Side-chain replacements in a nanobody directed at toxin Y4kP

The target was toxin Y4kP from Terasakiella, or possibly one domain of it. Its site consisted of a helical surface together with neighboring loop and strand residues. No experiment stands behind the structures and outcomes described here; all are predictions from computation.

Target sequence: MQIIWLSSAQNDLRLIRDYIFTENPQAAKKVALRLLDKTKMLADMPEMGRSGRVNGTKELVFQDIPFIVVYQLTTEHIEVLRILHTSQKWPDEF

Starting nanobody: QVQLVESGGGLVQVGGSLRLSCVVSGSTFAMYPVGWYRQAPGKRREMVADIMMFNRADYAGSVKGRFTISRDNAKKTSYLQMNNVKPEDTGVYYCRLRSDNSYWGQGTQVTVSS

The predicted pose of the binder on its target:
């Protein structure tokens, strides 16, 4: 199943990586790779995320980093919508 | 072994300014919230300021407009700039990192004198 990263999610990933980079470039790389690697699993397991707080979305949860990947499933592909921090407020809609 | 060390406390006159620092080691600092809390004798520890990833800050109503929280990711340090201090600001100030657990520093004393 094809995974499409919306520009909002691409921007979220870039901002997360850049923010951590000023502390530790290696940590920034590890976090970015962790997000990408688990998201790639959706191609084979599109239903692995939990039901999202926003209707029609699913959430990919991580045990080891404080981020959540918000995605939605269509009949033809997976759309990655956002990468949110566990401490931030969720919007009512995306 | 996450460690937090506060510094910069001391005696300050009413209306004066003081800058507290909290140096964090043993954890990736940038992606976790950092908070400053205070405790006066005989009172509960209360939140003063909190700073999230991307520098979003929240403040207790009693310090809003007078205190500023910030962070320097390169130095793994959070700062609390205390301006126009009042006698009510007297207490022990603690920093807190909210990662896989809550980690606290030992605290630094701030005493506001008239």
């Amino acid at each position: 199943m094809q995974i499409i990263w919306l520009s909002s999610a691409q921007n979220d990933l870039r901002l997360i990586r850049d923010y951590i980079f000023t502390e530790n470039p290696q940590a920034a790389k590890k976090v970015a790779l962790r997000l990408l690697d688990k998201t790639k699993m959706l191609a084979d397991m599109p239903e692995m995320g939990r039901s999202g707080r926003v209707n029609g979305t699913k959430e990919l949860v991580f045990q080891d980093i404080p981020f959540i990947v918000v995605y939605q499933l269509t009949t033809e592909h997976i759309e990655v919508l956002r990468i949110l921090h566990t401490s931030q407020k969720w919007p009512d809609e995306f | 072994q996450v460690q937090l060390v506060e510094s910069g406390g001391g005696l300050v006159q009413v209306g004066g300014s003081l800058r507290l620092s909290c140096v964090v080691s043993g954890s990736t600092f940038a992606m976790y919230p950092v908070g400053w809390y205070r405790q006066a004798p005989g009172k509960r520890r209360e939140m003063v300021a909190d700073i999230m990833m991307f520098n979003r800050a929240d403040y207790a109503g009693s310090v809003k407009g007078r205190f500023t929280i910030s962070r320097d990711n390169a130095k793994k340090t959070s700062y609390l700039q205390m301006n126009n201090v009042k006698p009510e600001d007297t207490g022990v100030y603690y920093c807190r990192l909210r990662s896989d657990n809550s980690y606290w520093g030992q605290g630094t004393q701030v005493t506001v004198s008239s």

Residues were numbered sequentially along each chain, without an antibody numbering scheme. In the starting model, the binder's Met31 in CDR1 and Met53 and Phe54 in CDR2 covered a largely hydrophobic target patch made of Leu15, Ile16, Tyr19, Ile20, Val31, Pro66, Phe67 and His85. The target's Glu23 accepted hydrogen bonds from the CDR1 backbone and formed a salt bridge with the binder's framework Lys76. Each round made replacements in the parent sequence, meaning the best design up to that point, and was compared with it.

In round 1, the binder carrying p.Pro33Arg and p.Phe54Gly showed a large loss of predicted affinity. The binder's Phe54 had rested on the target's Leu15, Ile16 and Tyr19, while Pro33 had only grazed His85 and Ser87. The variant could not be placed reliably, so its contacts were unknown. Glycine removed an entire aromatic side chain and arginine replaced a rigid proline, and either could have unsettled the loops. The starting design remained the parent sequence.

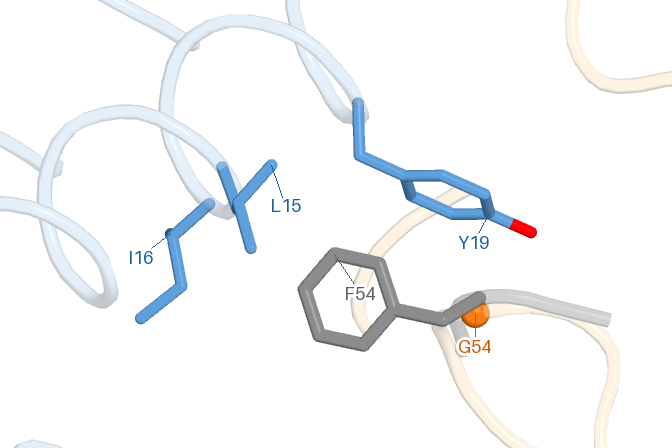
The p.Phe54Gly replacement beside target Leu15, Ile16 and Tyr19, with the old side chain in gray, the new in orange and target residues in blue. The close-ups each come from a single predicted structure, whose polar contacts are dashed; the text goes by what most predictions agree on, which may be fewer bonds.

With p.Ser27Arg and p.Asn55Asp in round 2, the target was predicted to be held more tightly. Position 27 of CDR1 only brushed the target's Glu23, whether as serine or arginine. In CDR2, Asp55 kept the hydrogen bond that asparagine had made to the target's Tyr19 and also packed against that residue. A carboxylate is a good acceptor for a tyrosine hydroxyl, which may have helped, although the replacements were not tested separately. Both entered the parent sequence.

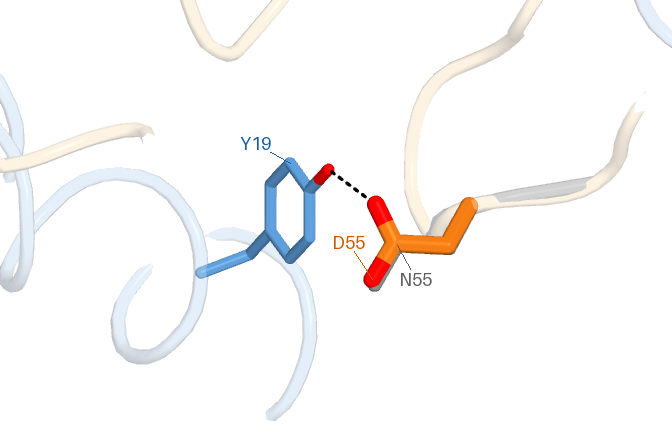
The p.Asn55Asp replacement beside target Tyr19.

Upon p.Thr28Ile and p.Phe54Leu in round 3, the complex was predicted to form more readily. The binder's Thr28 had made only glancing contacts, whereas the more hydrophobic Ile28 settled against the target's Asn24 and Ala27. Leu54 retained the target's Leu15 and Tyr19 but lost Ile16. Elsewhere, the binder's Met52 gained packing on Ser87 and its Arg71 a hydrogen bond to Tyr19, while Met31 left Val31 and Phe67, and Asn73 left Glu23. The new packing at position 28 plausibly offset these losses. Both replacements were kept.

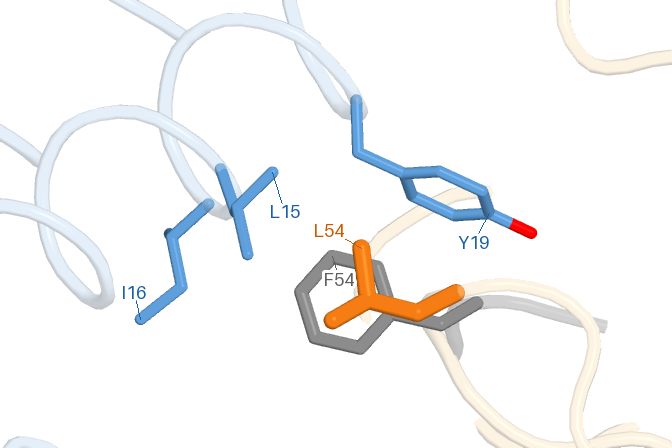
The p.Phe54Leu replacement beside target Leu15, Ile16 and Tyr19.

In round 4, p.Ile28Leu and p.Arg56Leu rendered the binder much less potent at binding the target in the model. Leu28 packed on the target's Ile20, Glu23 and Ala27 but gave up Asn24, and the binder's Met31 regained Phe67. In CDR2, Arg56 had lightly touched the target's Gln88, and Leu56 found no lasting partner. These modest shifts did not explain so large a loss, and the pair was discarded.

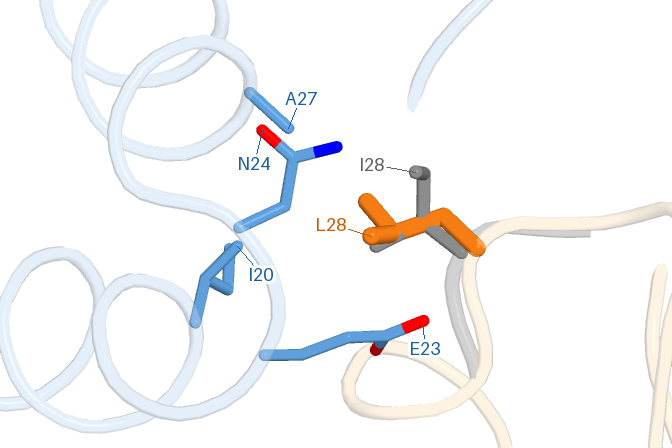
The p.Ile28Leu replacement among target Ile20, Glu23, Asn24 and Ala27.

Carrying p.Tyr32Phe and p.Asp55Glu in round 5, the binder was expected to attach far less firmly. Its Tyr32 had lain against the target's Pro66, and its Asp55 had bonded to and packed on Tyr19. No dependable arrangement emerged for the variant. Both replacements looked conservative, one removing a hydroxyl and the other adding a methylene, so at least one position seemed to need quite exact chemistry or geometry. Neither was retained.

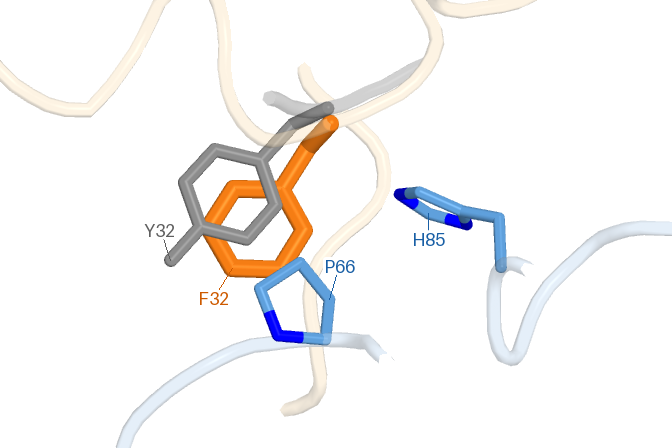
The p.Tyr32Phe replacement near target Pro66 and His85, with the variant laid onto the earlier design's pose.

In round 6, the binder carrying p.Ala30Tyr, p.Tyr32Trp, p.Pro33Val and p.Met53Phe showed a steep fall in computed affinity. The binder's Ala30 had sat against the target's Tyr19, Ile20 and Glu23, Tyr32 against Pro66, and Pro33 against His85. Met53 had reached Ile16, Tyr19, Phe67 and His85. The variant's position was uncertain. Larger, rigid rings may have crowded a surface already fitted by a small alanine and a flexible methionine, but no single replacement could be blamed. The parent sequence stood.

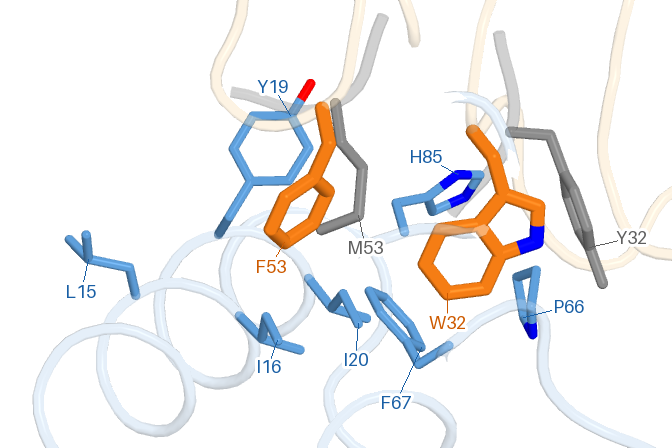
The p.Met53Phe and p.Tyr32Trp replacements with target Ile16, Tyr19, Ile20, Pro66, Phe67 and His85.

With p.Tyr32Gln and p.Leu54Met in round 7, the target was predicted to be held much more weakly. Met54 added the target's Ile16 to its contacts with Leu15 and Tyr19, and the binder's Met31 recovered Val31 and Phe67. Gln32, however, lost the target's Pro66 and found nothing in its place. Aromatic rings pack well against proline, so losing the tyrosine was the likelier cause, though it was not isolated. Both replacements were dropped.

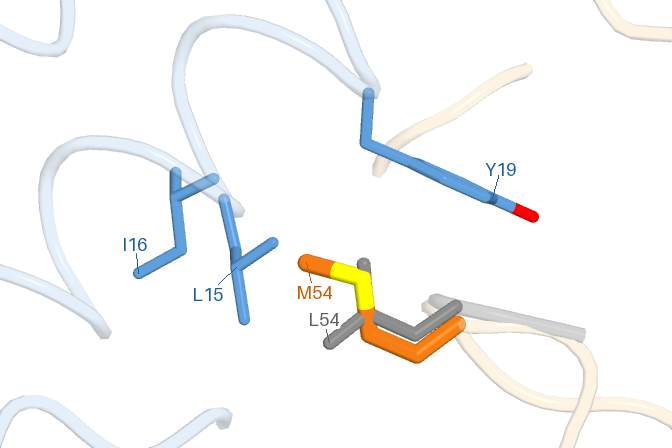
The p.Leu54Met replacement beside target Leu15, Ile16 and Tyr19.

Upon p.Ile28Arg and p.Leu54Phe in round 8, the modelled complex formed more readily. Arg28 kept the packing on the target's Asn24 and Ala27 and added a salt bridge to Glu23, as suits a long aliphatic stem with a charged tip. The restored Phe54 again reached Ile16. The binder's Met31 regained Val31 and Phe67, and Asn73 bonded to the target's Thr22. In exchange, Ala30 left Ile20, Arg71 lost its bond to Tyr19, and Asn73 lost its bond to the Tyr19 backbone.

Both replacements were adopted. The new parent sequence differed from that of round 2 only at position 28, so the two successive gains together favored arginine over threonine there.

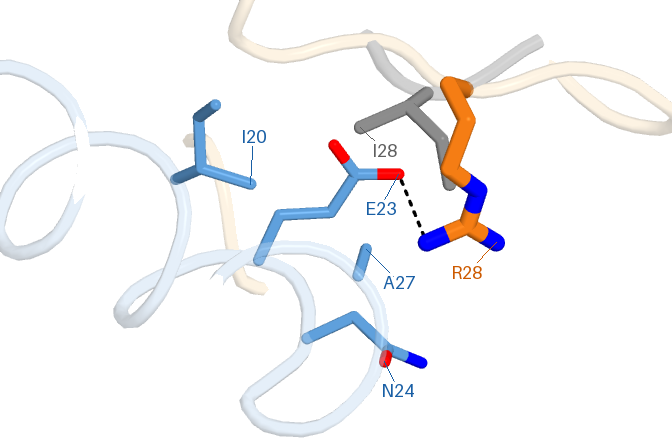
The p.Ile28Arg replacement among target Ile20, Glu23, Asn24 and Ala27.

In round 9, p.Arg28Asn and p.Arg98Leu left the binder far less potent by prediction. Its Arg28 had paired with the target's Glu23 and packed on Asn24 and Ala27, while Arg98 in CDR3 had merely skimmed Ser87. The model gave no trustworthy placement afterward. Short, neutral asparagine could not supply the salt bridge, although Arg98 might also have supported the binder's own structure. Both arginines stayed.

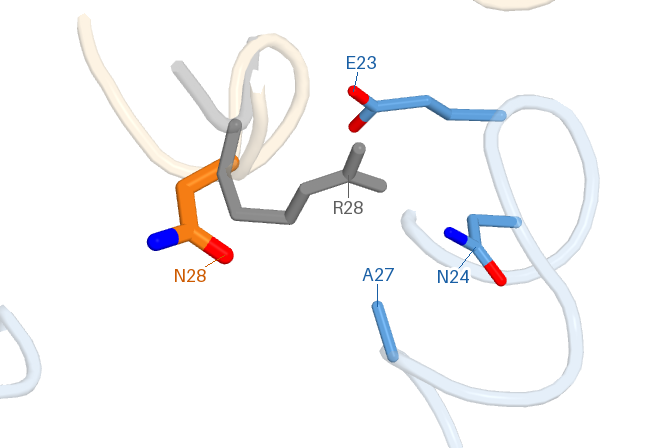
The p.Arg28Asn replacement near target Glu23, Asn24 and Ala27.

Carrying p.Arg28Glu and p.Phe54Tyr in round 10, the binder was predicted to attach much less firmly. Glu28 made only faint contact with the target's Glu23 and Ala27, consistent with repulsion between like charges, and the binder's Lys76 took up a salt bridge with Glu23. Tyr54 kept Leu15 and Tyr19 but exchanged packing on Ile16 for a hydrogen bond to its backbone. The binder's Asp55 also lost its packing on Tyr19, and Asn73 and Ala74 lost their bonds to Thr22. Charge reversal was a plausible cause, but the tyrosine could have contributed. Neither was kept.

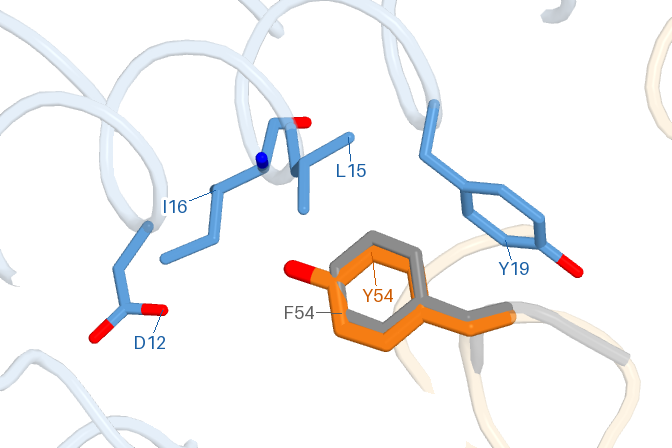
The p.Phe54Tyr replacement near target Asp12, Leu15, Ile16 and Tyr19.

In round 11, the binder carrying p.Asp58Glu and p.Asp100Lys showed essentially no change in predicted affinity. Position 58 in CDR2 had no stable contact with either side chain. In CDR3, Asp100 had none either, and Lys100 only just reached the target's Gln63. Both positions apparently lay too far toward the margin to matter much, and the parent sequence was left as it was.

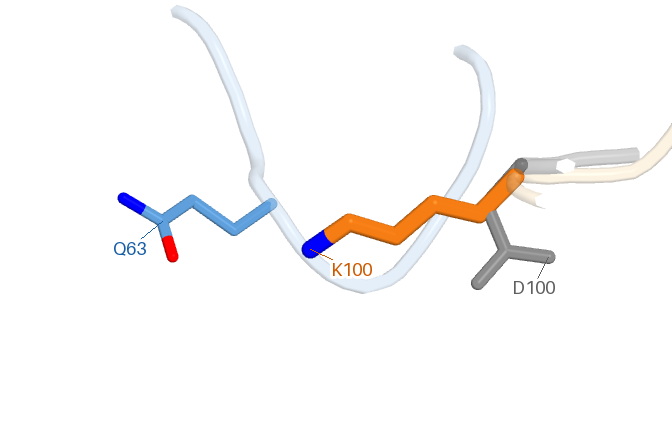
The p.Asp100Lys replacement near target Gln63.

With p.Met31Leu and p.Met53Pro in round 12, the target was expected to be held far more weakly. The binder's Met31 had packed on the target's Ile20, Val31, Pro66 and Phe67, with a backbone hydrogen bond to His85. Met53 had covered Ile16, Tyr19, Ile20, Phe67 and His85. The variant had no convincing binding mode. Branched leucine and short, constraining proline probably could not together reproduce the reach of the methionines, which were retained.

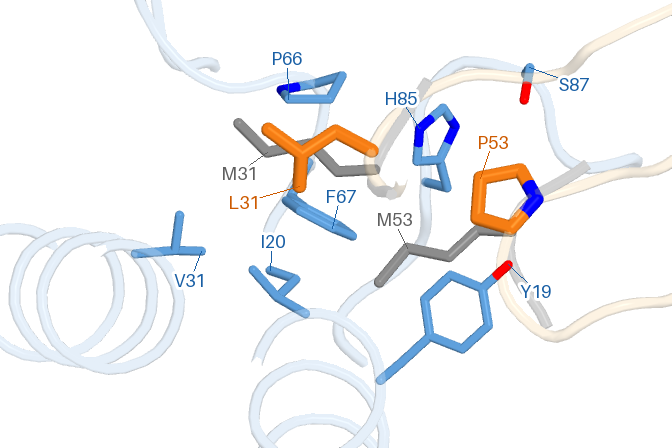
The p.Met31Leu and p.Met53Pro replacements with target Tyr19, Ile20, Val31, Pro66, Phe67 and His85.

Upon p.Phe29Met, p.Met53Trp, p.Phe54Tyr and p.Arg98Asp in round 13, the complex was computed to form much less readily. The binder's Phe29 had bonded to the target's Glu23 through its backbone, Met53 and Phe54 had covered the hydrophobic patch, and Arg98 had grazed Ser87. The variant's orientation was unresolved. Tryptophan may have been too bulky for the space methionine occupied, but the other replacements obscured its effect. The whole set was discarded.

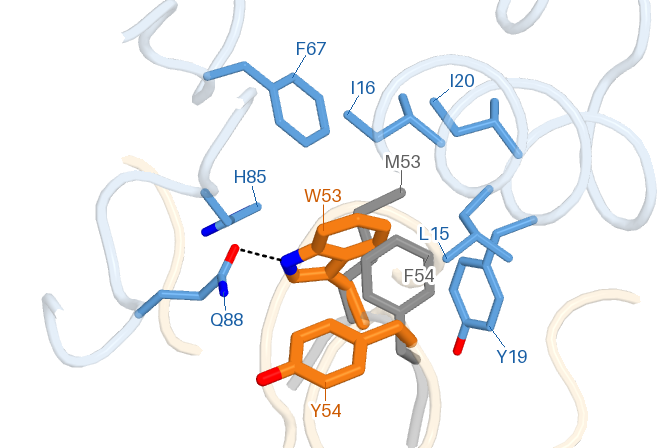
The p.Met53Trp and p.Phe54Tyr replacements with target Leu15, Ile16, Tyr19, Ile20, Phe67 and His85.

In round 14, p.Phe29Met, p.Pro33Tyr, p.Phe54Tyr and p.Asp55Tyr made the binder much less potent in the prediction. The binder's original residues had engaged, respectively, the target's Glu23, His85, the Leu15 and Ile16 surface, and Tyr19. No reliable complex was obtained. Tyr55 removed the carboxylate facing Tyr19, and Tyr33 put a large side chain where a compact one had sat, so several causes were possible. None of the replacements was carried forward.

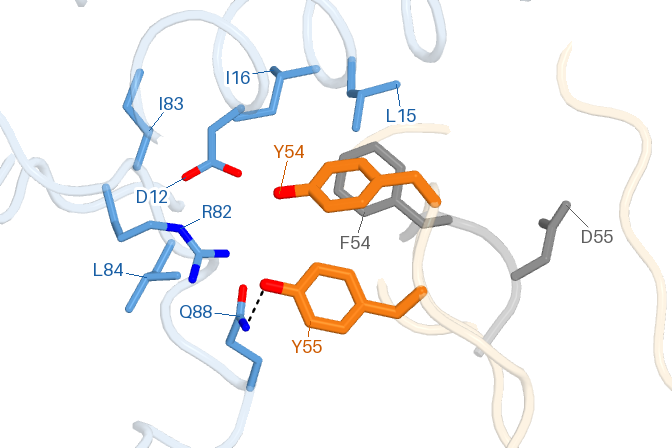
The p.Phe54Tyr and p.Asp55Tyr replacements with target Asp12, Leu15, Ile16, Arg82, Leu84 and Gln88.

Carrying p.Tyr32Arg and p.Pro33Val in round 15, the binder was modelled as attaching far less firmly. Arg32 lost the target's Pro66, and Val33 only brushed His85 and Ser87, where proline had packed on His85. The binder's Arg28 exchanged its salt bridge for a backbone hydrogen bond to Glu23 and a bond to the backbone of the target's Asp64. Its Ala30 regained Ile20, but Ala74 lost Thr22. These shifts suggested that Tyr32 and Pro33 helped position CDR1, and both were preserved.

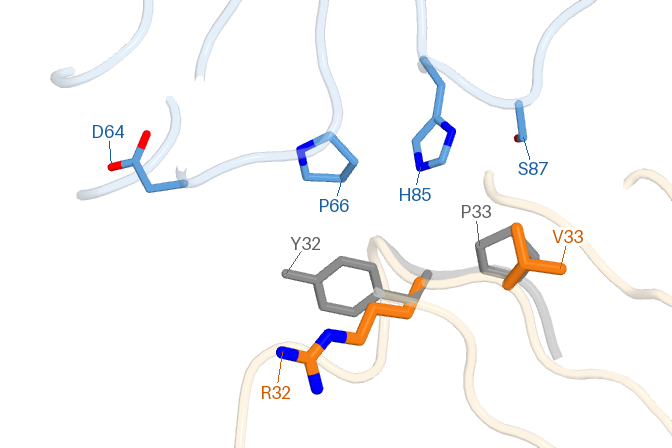
The p.Pro33Val and p.Tyr32Arg replacements near target Asp64, Pro66, His85 and Ser87.

In round 16, the binder carrying p.Phe29Tyr and p.Ala30Pro showed a large drop in predicted affinity. Both binder positions had donated backbone hydrogen bonds to the target's Glu23, and Ala30 had also packed on Tyr19 and Glu23. The variant could not be located with confidence. Proline has no backbone amide hydrogen to donate, which offered a likely explanation, although Tyr29 was not tested alone. The parent sequence was unchanged.

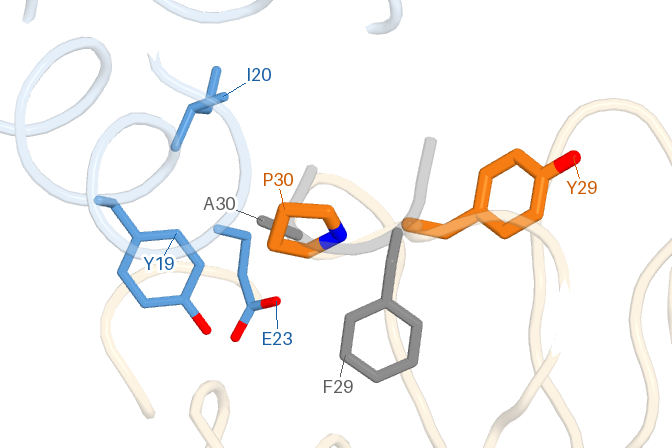
The p.Ala30Pro and p.Phe29Tyr replacements near target Tyr19, Ile20 and Glu23.

With p.Arg27Ser, p.Met52Tyr, p.Ser99Ala and p.Asp100Lys in round 17, the target was predicted to be held more tightly. In CDR2, Met52 had only grazed the target's Tyr19 and Ser87, whereas Tyr52 packed on Ser87. The binder's position 27 still brushed Glu23, position 99 stayed out of steady contact, Lys100 lightly touched Gln63, and Lys76 lost its packing on Glu23. The broad tyrosine ring was the most visible explanation, especially as Lys100 had been part of a neutral pair in round 11, but it was not isolated. All these replacements were adopted.

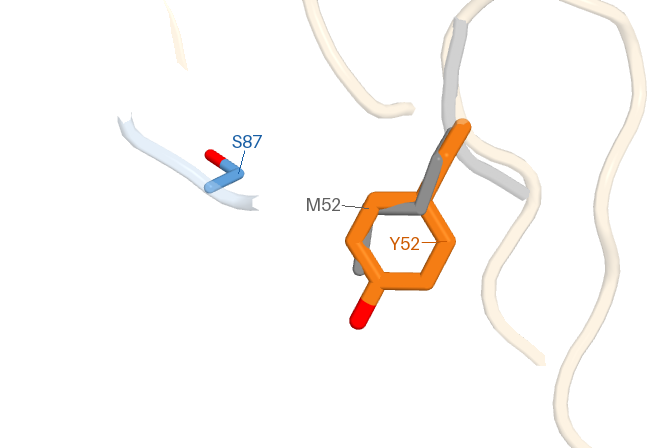
The p.Met52Tyr replacement beside target Ser87.

This design was the best overall, with a confidently modelled interface and far better predicted binding than the start. Its net replacements were p.Thr28Arg, p.Met52Tyr, p.Asn55Asp, p.Ser99Ala and p.Asp100Lys.

Final nanobody: QVQLVESGGGLVQVGGSLRLSCVVSGSRFAMYPVGWYRQAPGKRREMVADIYMFDRADYAGSVKGRFTISRDNAKKTSYLQMNNVKPEDTGVYYCRLRAKNSYWGQGTQVTVSS

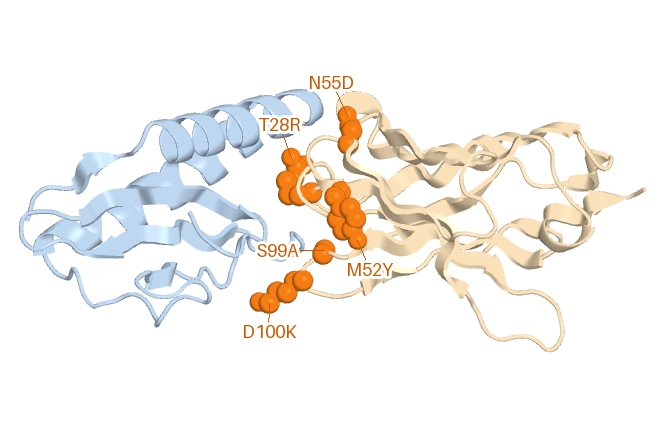
The final complex, with the target in pale blue, the binder in pale orange and side chains that differ from the start as orange spheres.

For this target, the predictions favored flexible methionines at binder positions 31 and 53 over the hydrophobic patch around Ile20 and Phe67, with phenylalanine at 54, or leucine in one context, against Leu15 and Tyr19. The target's Glu23 was best served by binder Arg28 and by free backbone amides at 29 and 30, with a small residue at 30. Around this core, the favored binder had Tyr32 on Pro66, Pro33 on His85, Asp55 on Tyr19 and Tyr52 on Ser87, while its framework Asn73 and Ala74 bonded to Thr22. CDR3 made little direct contact. With the caution that replacements always came in groups, the predictions argued against an acidic or short polar residue at 28, proline at 30 or 53, bulky rings at 30, 33 or 53, glycine or tyrosine at 54, longer side chains at 55, and any of the tested substitutes for Tyr32.